# Side-chain substitutions in a minibinder for a nucleotidyltransferase domain

The surface covered by this 81-residue minibinder combined basic residues on helices, acidic residues on strands, and loops bearing hydrophobic and polar side chains. It belongs to the target, a nucleotidyltransferase domain-containing protein from Methanomicrobiales. All structures and effects described here were predicted by computation, not measured.

Target sequence: MTDSALSRIIDVVVRTLDPDTIILFGSRARGDAREDSDFDICVLKDGITKRRPLARKLYRALYGVGAPVELIVETPGVFVKNKDNPHLIYRDIARYGKVVYEKPHTG

Starting binder sequence: NNLVEDIHIYLRYLARDYLPESPSPEENKIYEFFLYNDPKKKSNKKMIQELKEVLEEAKKAGLPKEIIEAIEAYIKALEAQ

The two are predicted to dock like this:
Amino acid sequence: MTDSALSRIIDVVVRTLDPDTIILFGSRARGDAREDSDFDICVLKDGITKRRPLARKLYRALYGVGAPVELIVETPGVFVKNKDNPHLIYRDIARYGKVVYEKPHTG
Amino acid sequence: NNLVEDIHIYLRYLARDYLPESPSPEENKIYEFFLYNDPKKKSNKKMIQELKEVLEEAKKAGLPKEIIEAIEAYIKALEAQ
């Protein structure tokens, strides 16, 4: 629930997948979270072909991090294509999410 | 290929956010459907049938329009496969 829990989550995700972007969304990004609310975390990584195994790997790596985490794992391309679809989570992430990590890789 | 799963994920997210503190038995059953079901574990035909039943129950219980519309989109996505 603190910035330290979010920092621990970010560190684990970065070490595990080396993602392009991590976006915090849901109630914690909107500012209406309760203390027991999940951290809703969107992890964007180019080149993903099967997202469920990667999500399982992340959930295992996050075990014991001390906070409940809900994951979305996807490519930046799919995110951008779907960010305006009112029936998909990507619109909520695009509207109210906060980028909390971005991989430095462009000069 | 992931469209159906993404709509289900959105409905689960909505169900979590809209769950009232004291849901009616009807509301609770509908929200639990989206919280605990995995579309990868059911045939499209079975899921379409269940979603049509859930849609009628959701309309009767007066669930938020966002949820009603998302259920409708889910059915259409499955029918298109």

The binder's first helix supplied most of the starting interface. Its E5, D6 and D17 paired with target arginines, its R12 and R16 paired with target carboxylates, and its L3, I7, Y10 and Y13 lay against largely hydrophobic patches. Each round compared one substitution with the reference, the best design up to that point.

## Round 1: R16N

The R16N variant's predicted grip on the target was looser than the starting design's. Binder R16 had formed salt bridges with target D38 and D40, whereas the variant could not be placed with confidence. Asparagine, short and neutral, probably lacked both the reach and the charge to engage this acidic pair.

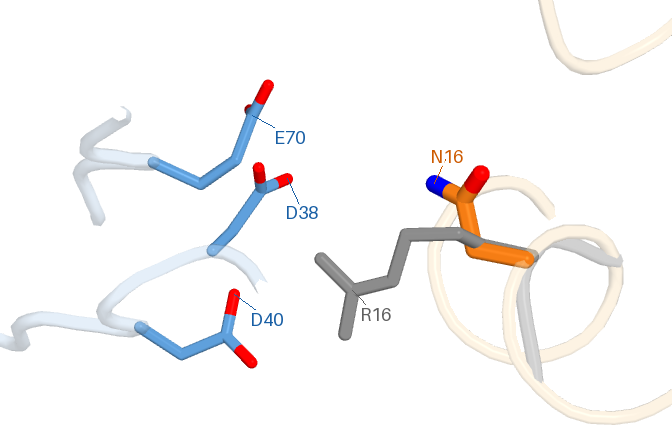
R16N overlaid on the reference pose, with the old side chain in gray, the new one in orange, and target D38, D40 and E70 in blue. Dashes in these pictures mark polar contacts in a single prediction; the text goes by what most predictions agree on, which may be fewer bonds.

## Round 2: Q49K

Introduced into the binder's third helix, Q49K improved the predicted affinity. Neither glutamine nor lysine made a lasting contact with the target, so the contacts did not explain the gain. The Q49K variant became the reference.

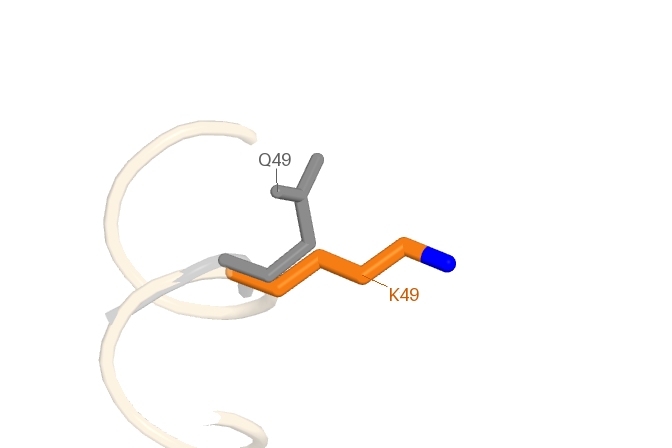
Q49K, with no target residue near enough to be drawn.

## Round 3: E5R

E5R was a probable, and large, impairment to modelled binding. Binder E5 had formed salt bridges with target R51 and R52, and no reliable arrangement emerged after the change. Reversing the charge presumably replaced attraction with repulsion among three arginines.

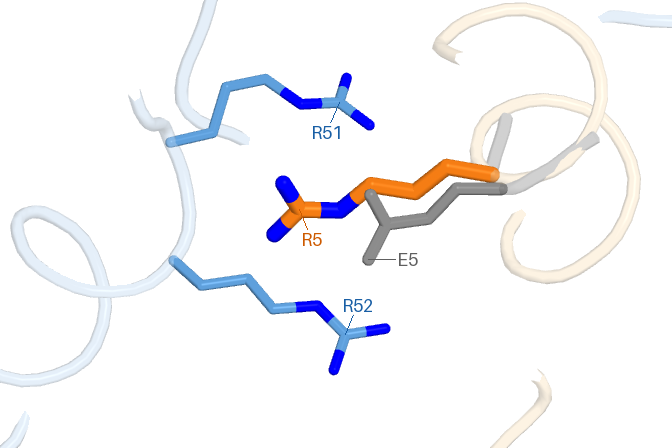
E5R overlaid on the reference pose, beside target R51 and R52.

## Round 4: E69N

With E69N, the computed grip was far looser. Binder E69, in the fourth helix, had only grazed target H87, yet the variant's placement became uncertain. So slight a contact did not account for so large a loss.

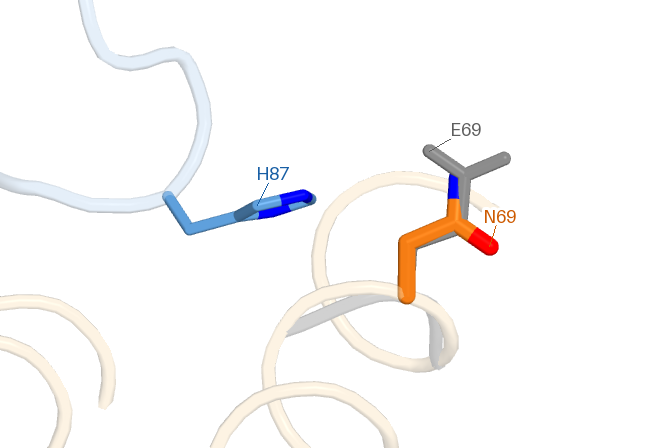
E69N superimposed on the reference pose, near target H87.

## Round 5: R16E

Placed in the first helix, R16E severely compromised the predicted affinity. It put a carboxylate where arginine had paired with target D38 and D40, and the complex had no dependable geometry. Repulsion between like charges was a likely contributor.

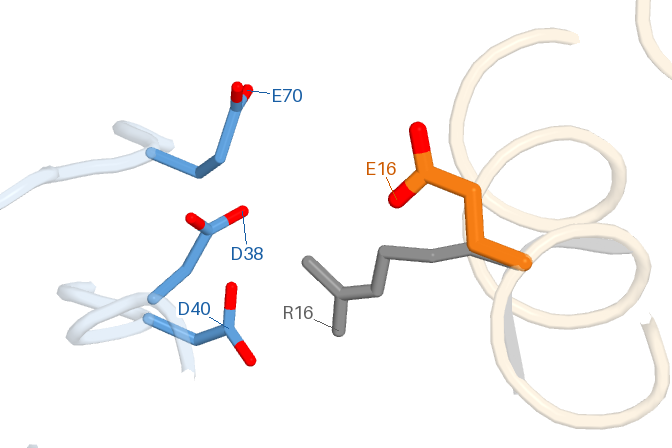
R16E laid onto the reference pose, with target D38, D40 and E70.

## Round 6: Y10L

For Y10L, the prediction was a major impairment. The ring of binder Y10 had rested against target H87, L88 and I89, but the leucine variant found no convincing fit. Leucine is hydrophobic too, which suggested that the shape or hydroxyl of tyrosine mattered as well.

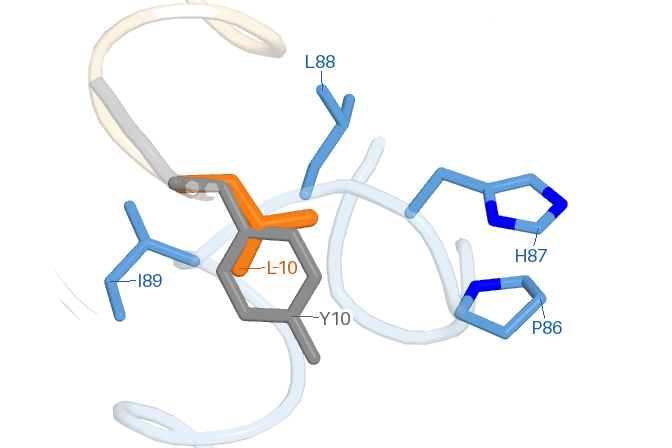
Y10L overlaid on the reference pose, with target P86, H87, L88 and I89.

## Round 7: E5Q

The E5Q variant was predicted to hold the target far more loosely, and its position was uncertain. Glutamine is close to glutamate in size but cannot form salt bridges with target R51 and R52. This comparison pointed to negative charge as the useful property of binder E5.

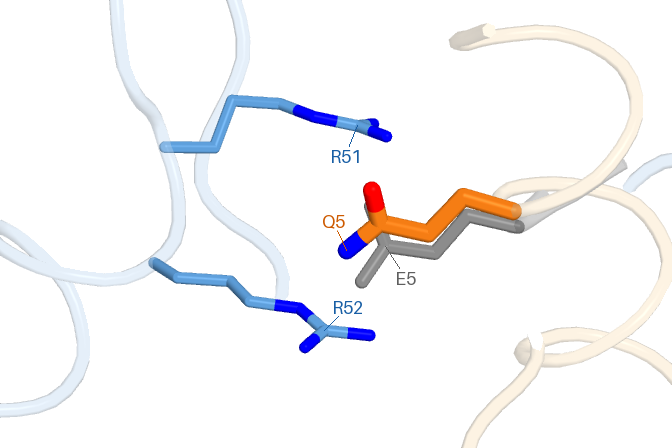
E5Q beside target R51 and R52.

## Round 8: R16W

Introducing R16W greatly weakened the computed affinity and left the binding mode unresolved. Tryptophan is large but uncharged, and its bulk apparently could not replace the attraction between arginine and target D38 and D40.

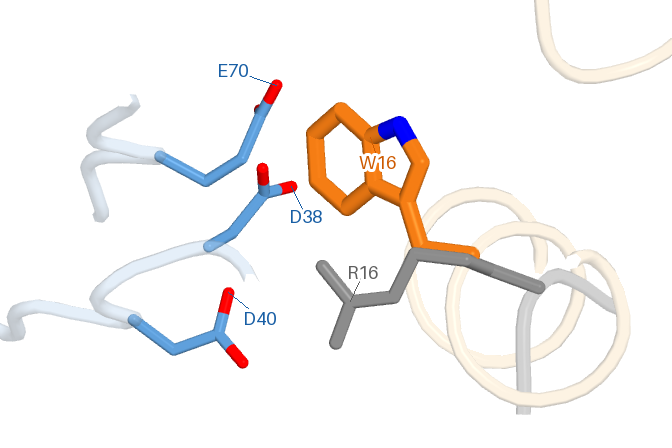
R16W superimposed on the reference pose, with target D38, D40 and E70.

## Round 9: P23N

P23N was modelled as a severe impairment. Binder P23, in a loop, had no persistent contact with the target, so lost contacts could not explain the variant's doubtful placement. Proline restricts the backbone and may have helped to shape the loop after the first helix.

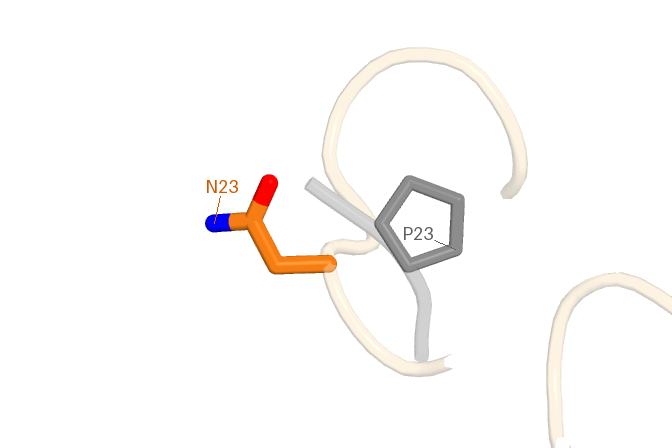
P23N laid onto the reference pose, with no target residue close enough to show.

## Round 10: A73G

The expected grip of the A73G variant was much looser. Binder A73, in the fourth helix, had nestled against target H87, and the variant lacked a well-defined pose. Glycine removes the contacting methyl group and tends to destabilize helices, either of which could have contributed.

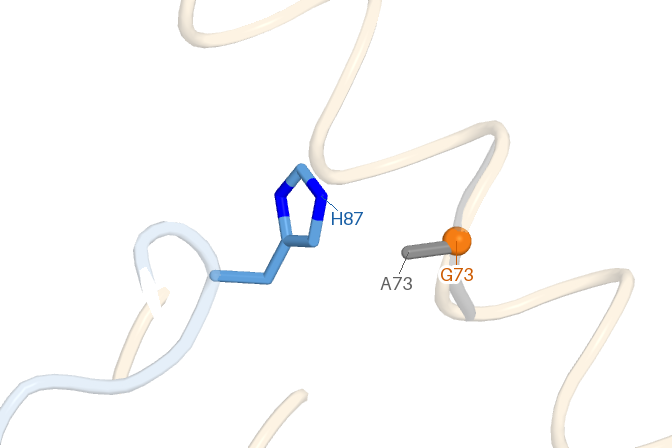
A73G overlaid on the reference pose, beside target H87.

## Round 11: R16H

Once in the binder, R16H sharply reduced the predicted affinity, with no trustworthy placement on the target. Histidine is shorter than arginine and mostly uncharged at neutral pH, so it was probably a poor partner for target D38 and D40.

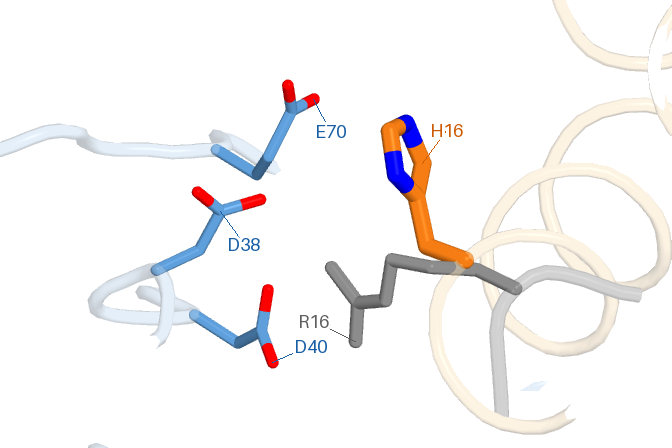
R16H laid onto the reference pose, near target D38, D40 and E70.

## Round 12: E5L

The computed effect of E5L was a large impairment, and the variant's orientation was unclear. Leucine suits a helix but offers no charge to target R51 and R52. As with arginine and glutamine here, the missing carboxylate was the simplest explanation.

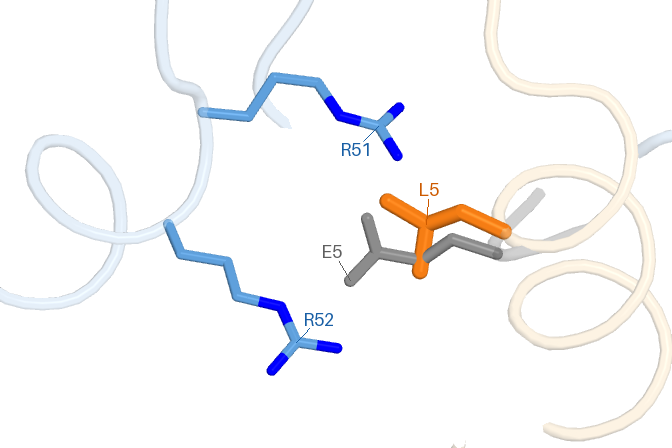
E5L superimposed on the reference pose, with target R51 and R52.

## Round 13: Y10W

Y10W made the modelled grip far looser. Tyrosine had fitted against target H87, L88 and I89, whereas no contacts could be reliably assigned to tryptophan. Taken with Y10L, this suggested that neither hydrophobicity nor aromaticity alone sufficed, and that the site was sensitive to shape.

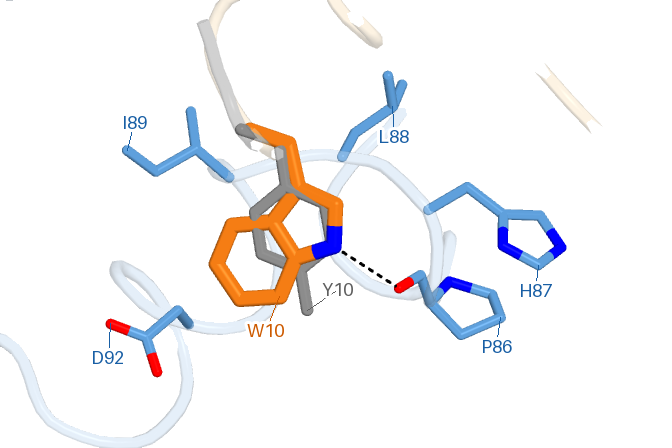
Y10W with target P86, H87, L88, I89 and D92.

## Round 14: P20S

Introduced at the end of the first helix, P20S improved the expected affinity. Proline had made no consistent target contact, and serine only brushed target R34, too little to explain the gain securely. A less constrained backbone may have helped. P20S joined Q49K in the reference.

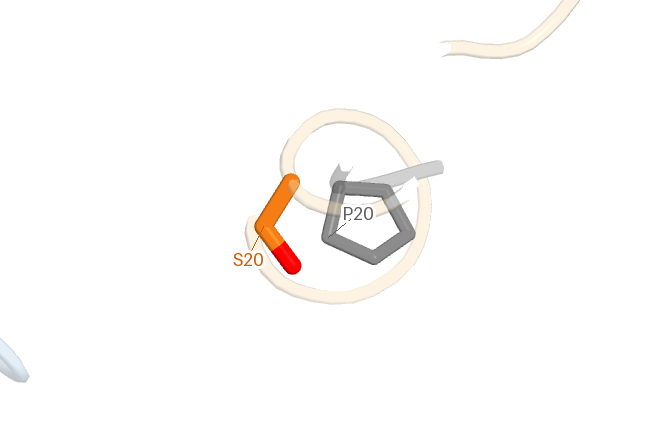
P20S, with no target residue close enough to be drawn.

## Round 15: A73L

A73L was predicted to impair binding heavily. Alanine had sat against target H87, but the leucine variant could not be positioned reliably. Its branched, nonpolar side chain may have fitted poorly beside the histidine ring.

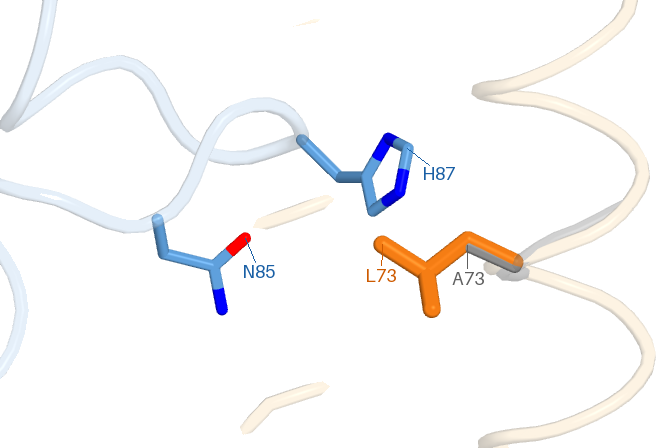
A73L overlaid on the reference pose, with target N85 and H87.

## Round 16: Y13T

The Y13T variant's computed hold was far weaker. Binder Y13 had packed against target F25, G26, I89 and D92 while hydrogen bonding to R30 and D92. The variant had no secure pose, plausibly because threonine lacks the ring and carries its hydroxyl too near the backbone to reach those partners.

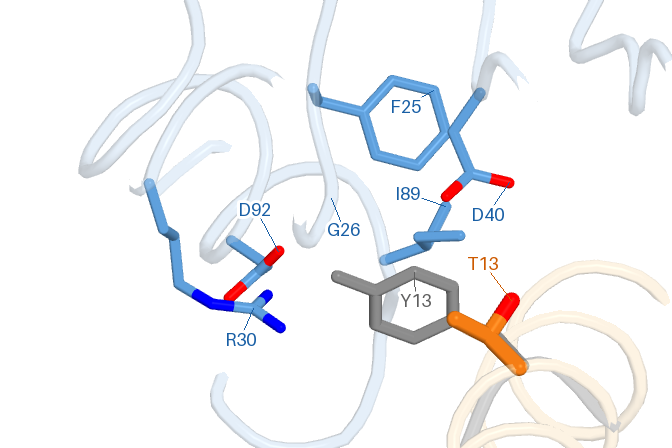
Y13T laid onto the reference pose, with target F25, G26, R30, D40, I89 and D92.

## Round 17: A73Y

Introduced into the fourth helix, A73Y greatly improved the predicted affinity. Tyrosine kept the packing against target H87 and added a hydrogen bond to target N85. Given the loss with leucine, a flat ring with a polar tip seemed a better explanation than size alone. The substitution was retained.

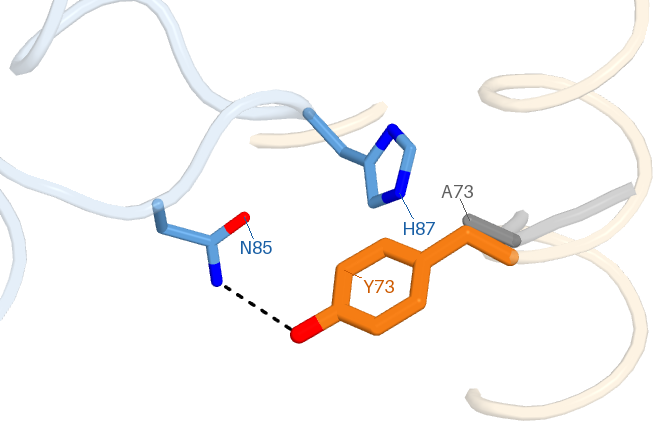
A73Y beside target N85 and H87.

## The final design: P20S+Q49K+A73Y

The best design in the series was P20S+Q49K+A73Y. It ranked far above the starting design in predicted binding, and its interface was modelled with confidence.

Final binder sequence: NNLVEDIHIYLRYLARDYLSESPSPEENKIYEFFLYNDPKKKSNKKMIKELKEVLEEAKKAGLPKEIIEAIEYYIKALEAQ

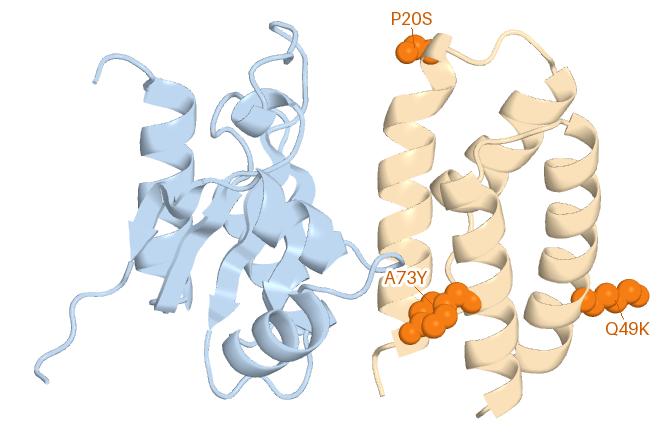
The final complex, with the target in pale blue, the binder in pale orange, and the side chains changed by P20S+Q49K+A73Y as orange spheres.

## What this target wants from a binder

The predictions favored a first helix with two tyrosines flanked by opposite charges. Binder position 5 called for an acidic side chain facing target R51 and R52, and position 16 for a long, basic one facing target D38 and D40. Between them, binder Y10 covered target H87, L88 and I89, while binder Y13 packed against target F25 and I89 and hydrogen bonded to R30 and D92. In the fourth helix, tyrosine was the best residue tried at position 73, reaching both N85 and H87 of the target. Binder N2, L3, D6, D38 and K40 also made contacts in the final interface but were never varied.

The predictions disfavored neutralizing or reversing the charge at binder positions 5 and 16, as well as leucine or tryptophan at 10, threonine at 13, and glycine or leucine at 73. They also favored keeping binder P23 and E69 and adopting S20 and K49, four preferences that direct contacts alone would not have revealed.